# Shaping a nanobody against a nucleotidyltransferase domain

The target is a nucleotidyltransferase domain-containing protein from the TACK group of archaea, possibly just one domain of it.

Target sequence: MDKHIIMDALERRKIHDNLGSYLEKIKMLILKVDPKAEIYLFGSVAEKKHTYSSDVDILVVTKENKLKILNELVKEEFTNFFEIHIKKPEEIGWYKKMAKLIRIF

Starting nanobody: EVQLVESGGGQVETGGSLRLSCQASGSDFSTYNMAWFRQRPGKEREFVATIFSSDGSTTYGSSVKGRFTISRDNAKSTVYLQMNSLKPEDTAVYYCYAFRVFRDSWGQGTQVTVSS

Here is the predicted structure of the unmutated complex.
């Protein structure tokens, strides 16, 4: 069995088992750029339909440049297991209509 | 709900040191991550330092790394910022910030002025 597949599966389980702590780490990475950013869960985790193989979907609402946020997020490898959507406040109409959003920050 | 009161601000000369304290009141201090932010004159609030509740790990803004140290004392419900080798550009209002999933709170701030 490929060691990379096993390590990815273990990391995904660790993230799901400790989700709150990882979300708080994501918050701090984003706060370095925008202390006023709002962070929401959505997708299968927010709807309680997720598995350990599911990505964790996160919506970041910020007036700041998306690339500045992305540059901070890539400093931590665990963020690769999150699907992070970075949007300005005026761009979130679709999410409010179509997704169950749970504000976490 | 947690309430935060900063103290220890004041005036200090370039190269000096100052220690800020942030006293938390309310329940469950030990479960909150704690951070310091600052707002320099004419600038937006910026990140200074964080200490995570889960493992005690710390992170620092690039302009303060090596000079500032964040620490906490859960028994006293207090977070500290030790500021060494202070520079005029460190002049700011320093804010304490507590956060965990679904909860966050800002302090009112304490002024630090570093004279040249």
């Amino acid at each position: 069995m490929d060691k990379h597949i096993i390590m990815d599966a273990l990391e995904r389980r660790k993230i799901h088992d400790n989700l709150g702590s990882y979300l708080e780490k994501i918050k701090m990475l984003i706060l370095k750029v925008d202390p006023k950013a709002e962070i929401y869960l959505f997708g299968s985790v927010a709807e309680k339909k997720h598995t350990y193989s599911s990505d964790v979907d996160i919506l970041v609402v910020t007036k700041e440049n998306k690339l500045k946020i992305l540059n901070e997020l890539v400093k931590e490898e665990f963020t690769n297991f999150f699907e992070i959507h970075i949007k300005k406040p005026e761009e979130i109409g679709w999410y409010k209509k179509m997704a169950k959003l749970i504000r976490i920050f | 709900e947690v309430q935060l009161v900063e103290s220890g601000g004041g005036q200090v000369e370039t190269g000096g040191s100052l220690r800020l304290s942030c006293q938390a009141s309310g329940s469950d201090f030990s479960t909150y991550n704690m951070a310091w932010f600052r707002q320099r004159p004419g600038k937006e609030r910026e990140f200074v330092a964080t200490i995570f509740s889960s493992d005690g790990s710390t992170t620092y803004g690039s302009s303060v790394k090596g000079r500032f140290t964040i620490s906490r004392d859960n028994a006293k419900s207090t977070v500290y910022l030790q500021m060494n080798s202070l520079k005029p550009e460190d002049t700011a209002v320093y804010y304490c910030y507590a956060f965990r999933v679904f909860r966050d709170s800002w302090g009112q701030g304490t002024q630090v002025t570093v004279s040249s």

The site includes a target helix bearing E24, K25, K27, M28 and L31, and a strand running from I102 to F105. Numbering is sequential along each chain, rather than by an antibody scheme. All structures and outcomes here are computed predictions, not measurements. Each mutant is made from, and compared with, the parent sequence: the best nanobody so far.

## The helix face and neighbouring strand

Problem: Binder F52, in CDR2, lies against target K25 and M28. What does F52I do?

Solution: The prediction is about level, so the parent sequence stays. I52 keeps only target M28, suggesting that the ring's reach to K25 is dispensable.

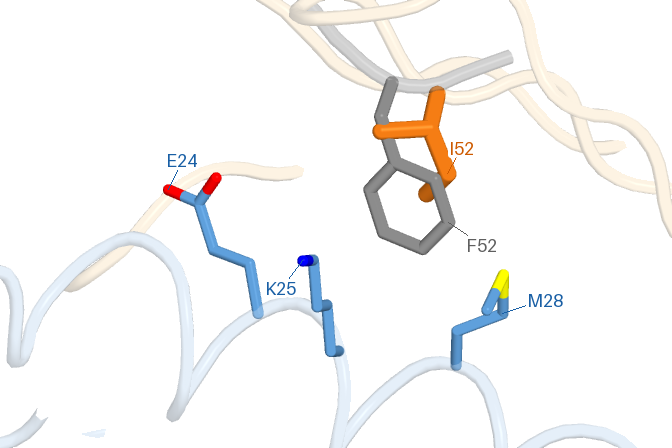
F52I beside target E24, K25 and M28, with the old side chain gray, the new orange and target residues blue. Only one of the repeated predictions is pictured each time, with dashes for its possible hydrogen bonds; only those that persist from model to model count as bonds in the text.

Problem: In CDR3, Y97 touches target L31, while F99 covers target E24, K27 and M28. How does Y97I+F99N fare?

Solution: The modelled interface deteriorates sharply, leaving no reliable pose. Small, polar asparagine probably cannot replace a ring spread across the helix, though either mutation could be responsible.

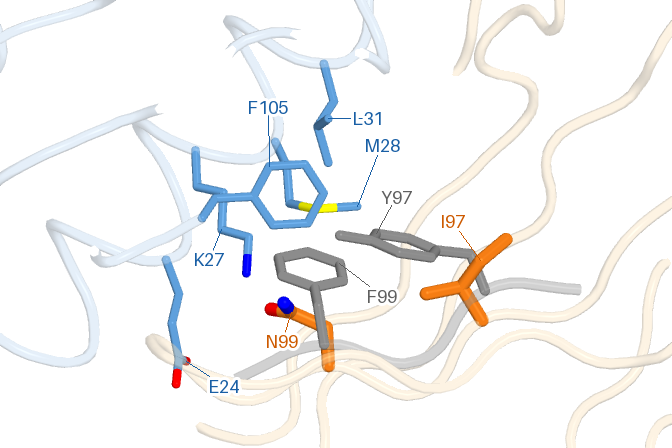
Y97I+F99N near target E24, K27, M28, L31 and F105.

Problem: D104, in the binder's CDR3, has no consistent target contact. Does D104N matter?

Solution: It comes out ahead in the prediction and is carried forward. N104 grazes target F105, and binder Y97 gains target K27. A neutral amide may be easier than a carboxylate to place near this hydrophobic strand.

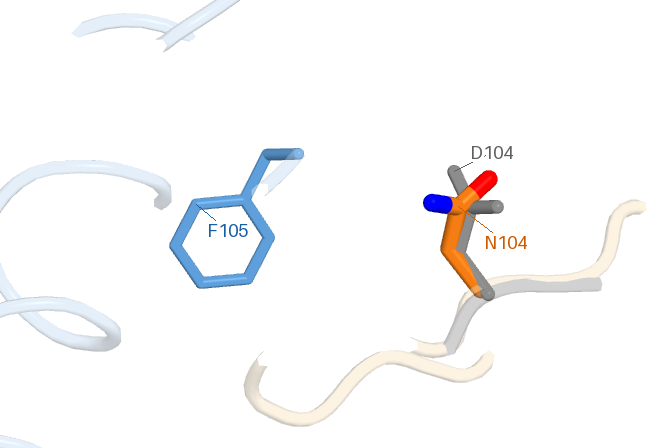
D104N beside target F105.

Problem: CDR3's R100 only brushes target E24, I104 and F105. What follows from R100N?

Solution: The modelled interaction gets much weaker, and placement becomes uncertain. Arginine's light contacts do not explain so large a loss.

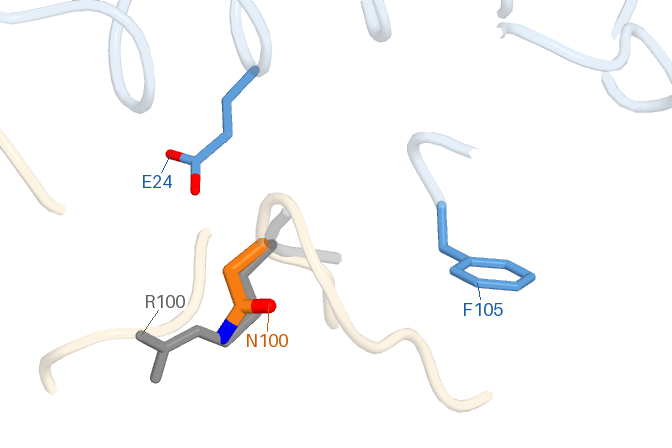
R100N near target E24 and F105.

Problem: Binder Y97 now meets target K27 and L31, while F99 still covers target E24, K27 and M28. What about Y97Q+F99K?

Solution: This mutant falls far behind in the prediction, without a dependable pose. Both rings are gone, and the lysine may be repelled by target K27.

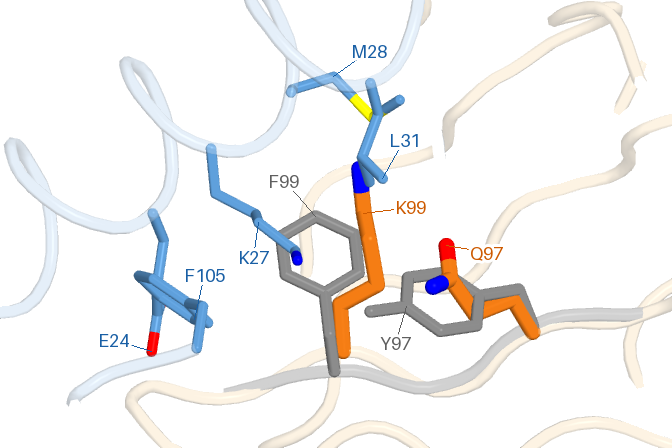
Y97Q+F99K overlaid on the parent's pose, with target E24, K27, M28, L31 and F105.

## CDR2 and the middle of CDR3

Problem: CDR2's T50 rests on target M28, and binder R100 skims target E24, I104 and F105. How does T50Y+R100F compare?

Solution: The modelled interface deteriorates greatly, and no clear arrangement emerges. Tyrosine might crowd the methionine, or losing arginine might again be costly.

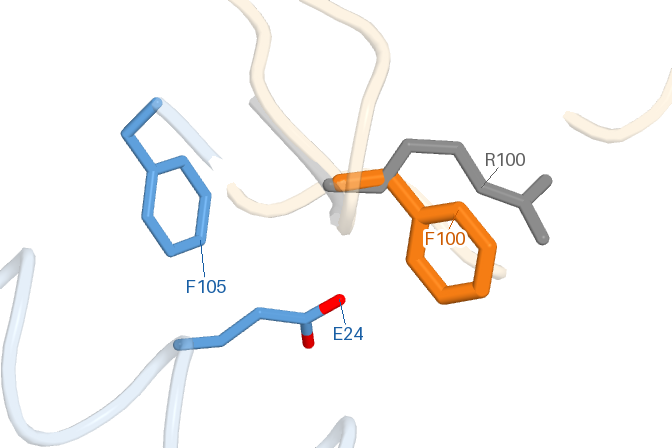
R100F near target E24 and F105.

Problem: CDR2's S54 lacks a steady partner. CDR3's V101 touches target G20, E24 and I104, its backbone hydrogen-bonding to that glutamate. What does S54Y+V101M do?

Solution: It lands far behind in the prediction, with its position unresolved. Either larger side chain may fit poorly.

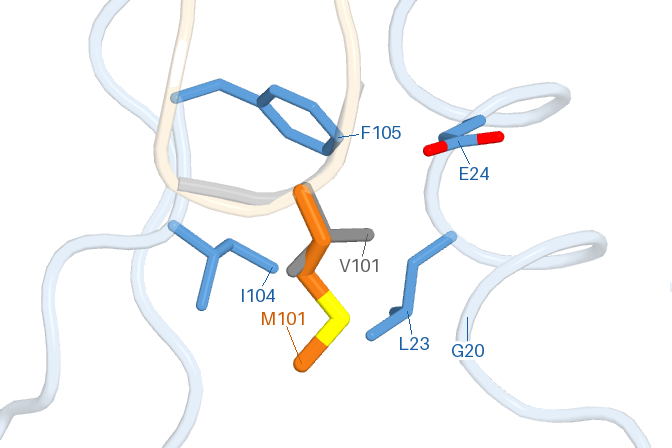
V101M among target G20, L23, E24, I104 and F105.

Problem: R103, in the binder's CDR3, makes no lasting target contact. What happens with R103Q?

Solution: The modelled interaction is essentially unchanged, and the mutation is not kept. Q103 just reaches target I104, consistent with a peripheral role.

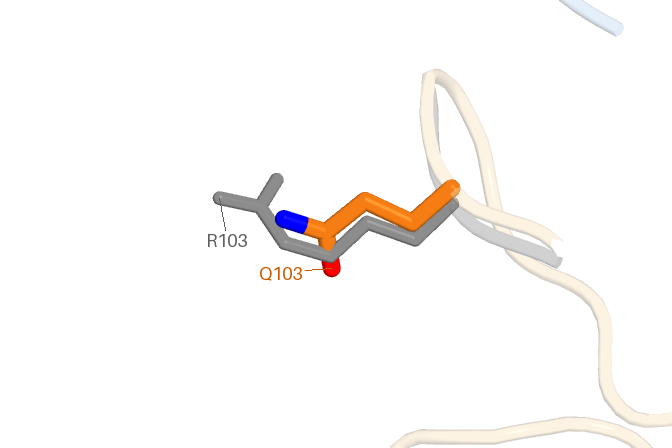
R103Q, with no target residue near enough to draw.

Problem: Binder T50 touches target M28. CDR3's F102 lies along target I102, R103 and I104, sharing a backbone-to-backbone hydrogen bond with I104. How does T50M+F102G fare?

Solution: The modelled interaction gets far weaker, with no trustworthy pose. Glycine removes the ring and may loosen the loop, although T50M could contribute.

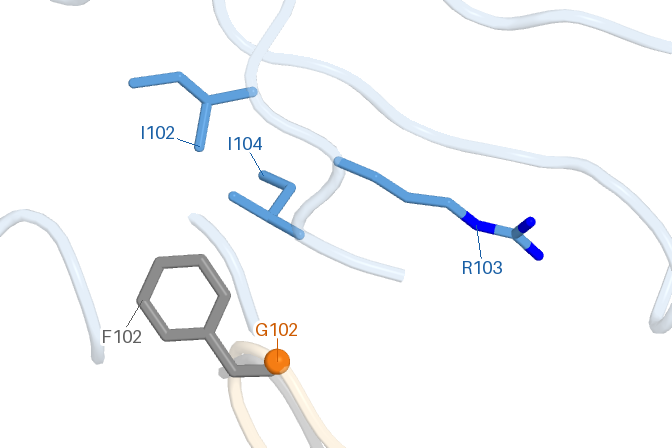
F102G beside target I102, R103 and I104.

## CDR1 and the strand contacts

Problem: CDR1's N33 hydrogen-bonds to target E24, and binder N104 grazes target F105. What does N33D+N104Y bring?

Solution: The modelled interface deteriorates severely, leaving the placement in doubt. Aspartate may repel target E24, and tyrosine may crowd the strand.

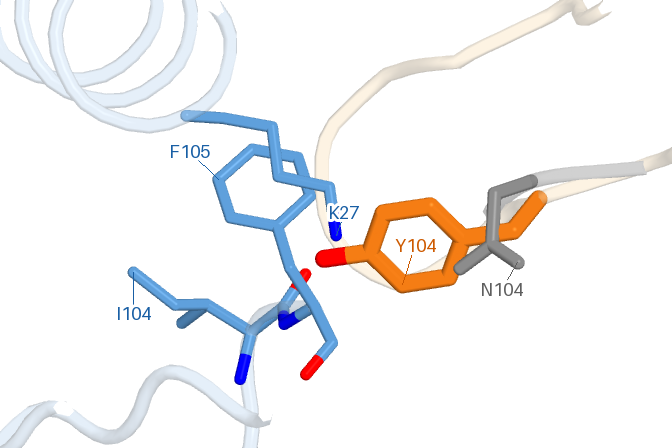
N104Y overlaid on the parent's pose, with target K27, I104 and F105.

Problem: Binder Y97 meets target K27 and L31, and binder F102 lines target I102, R103 and I104. What about Y97L+F102Y?

Solution: The modelled interface improves, and both mutations join the parent sequence. L97 contacts target F105. Y102 touches target L41, I102 and I104, without the earlier backbone bond. The backbones of binder R100 and V101 gain hydrogen bonds to target K27, and V101 trades target I104 for L23. Binder F99 loses target K27, and binder W106 loses target P35. The loop seems to settle differently, but neither mutation can be credited alone.

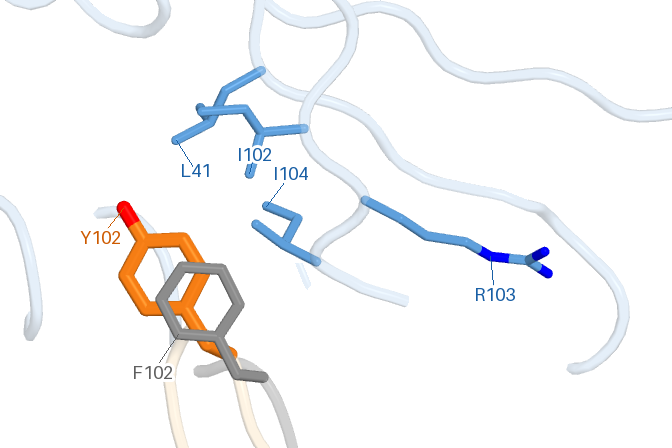
F102Y among target L41, I102, R103 and I104.

Problem: Binder N33 bonds to target E24, and L97 leans on target F105. How does N33S+L97Y compare?

Solution: It comes out far behind in the prediction. S33 keeps the bond, and Y97 returns to target L31. Binder Y102 makes the backbone bond to the strand, and binder D55 forms a salt bridge with target K25. However, two backbone bonds disappear: binder R100 to target K27, and binder V101 to target E24. That poorer grip on the helix may outweigh the gains.

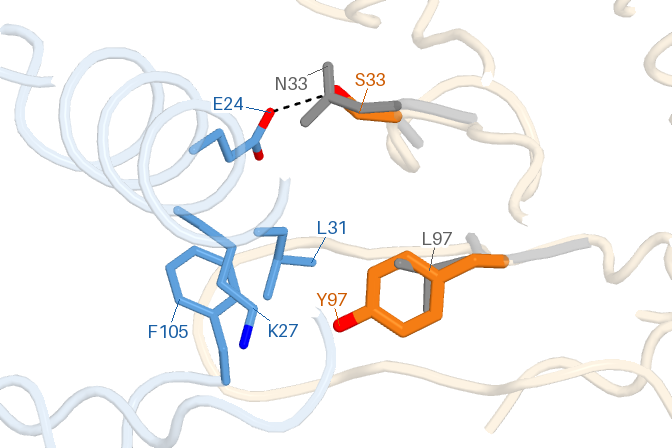
N33S+L97Y with target E24, K27, L31 and F105.

## CDR3 along the helix

Problem: Binder T50 and F99 both touch target M28, and F99 also meets target E24. What does T50K+F99Q do?

Solution: The modelled interaction gets much weaker, and no pose is convincing. Charged and polar side chains probably make poor partners for the methionine.

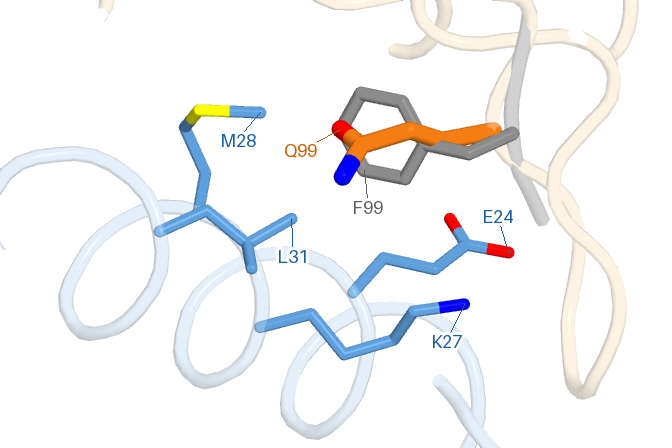
F99Q overlaid on the parent's pose, with target E24, K27, M28 and L31.

Problem: Binder F99 covers target E24 and M28. Binder V101 touches target G20, L23 and E24, with backbone bonds to target E24 and K27. What follows from F99D+V101P?

Solution: The mutant trails far behind in the prediction and cannot be placed reliably. Aspartate may repel target E24, while proline has no backbone NH to donate a hydrogen bond.

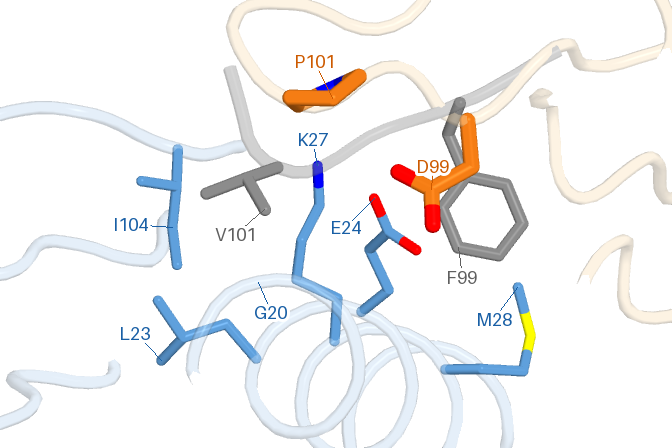
F99D+V101P overlaid on the parent's pose, with target G20, L23, E24, K27, M28 and I104.

Problem: CDR2's T59 has no regular target contact, while binder L97 touches target F105. How does T59N+L97Q fare?

Solution: The modelled interface deteriorates steeply, and the pose is uncertain. Losing hydrophobic contact at binder position 97 is a plausible cause, though it is not isolated.

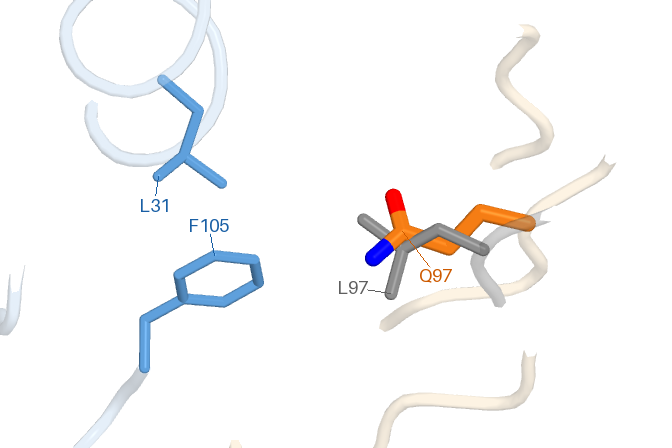
L97Q near target L31 and F105.

Problem: Binder S54 has no stable partner. Binder V101 sits against target G20, L23 and E24, its backbone bonded to target E24 and K27. What does S54A+V101L do?

Solution: The modelled interaction gets stronger, and both mutations are kept. A54 brushes target S21. L101 retains both backbone bonds and contacts target L23 and I104, while binder Y102 loses target L41. Leucine may bridge helix and strand better than valine, although alanine could also help.

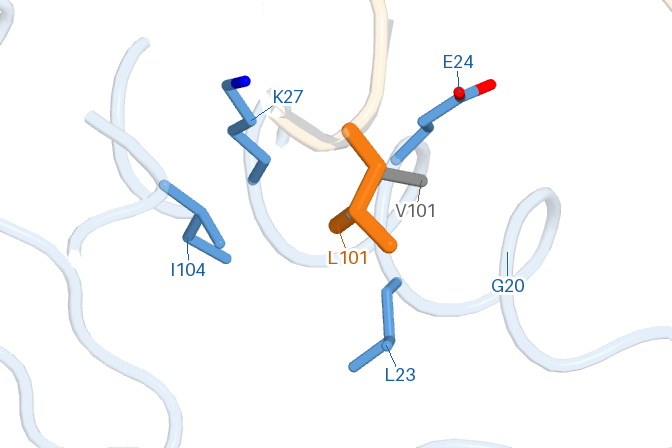
V101L among target G20, L23, E24, K27 and I104.

## The whole interface

The best design carries S54A+Y97L+V101L+F102Y+D104N. It comes out far ahead of the start in the prediction, with a confidently modelled interface.

Final nanobody: EVQLVESGGGQVETGGSLRLSCQASGSDFSTYNMAWFRQRPGKEREFVATIFSADGSTTYGSSVKGRFTISRDNAKSTVYLQMNSLKPEDTAVYYCLAFRLYRNSWGQGTQVTVSS

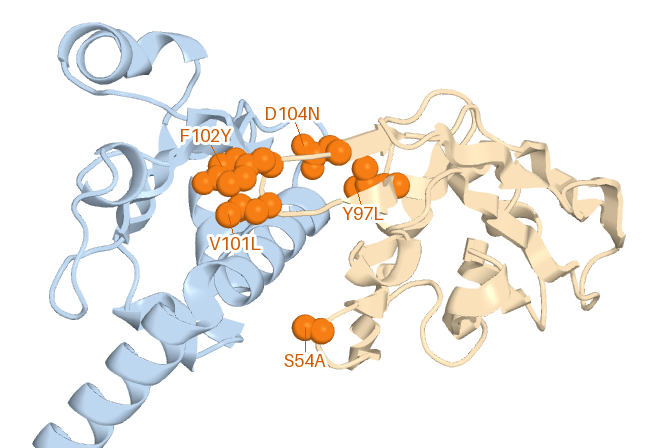
The final complex, with the target pale blue, the binder pale orange and side chains that differ from the start as orange spheres.

The predictions favor hydrophobic cover over the target helix. Binder F37, F47, T50, F52 and F99 surround target M28, and isoleucine is tolerated at binder position 52. Polar partners meet the helix's charges: binder N33 bonds to target E24, binder D55 pairs with target K25, and the CDR3 backbone bonds to target E24 and K27.

Toward the strand, they favor leucine at binder position 101, an aromatic ring at 102 and a neutral amide at 104. In the final model, binder N104 hydrogen-bonds to target K27 and the backbone of target I104, and joins binder W106 against target F105. Leucine at binder position 97 is favored together with Y102, though it is not among the final contacts.

The predictions also favor keeping binder R100. They argue against polar or charged replacements for binder F99, glutamine at 97, proline at 101, glycine at 102, an acid at 33 and bulky residues at 50, though each of these warnings rests on paired mutations.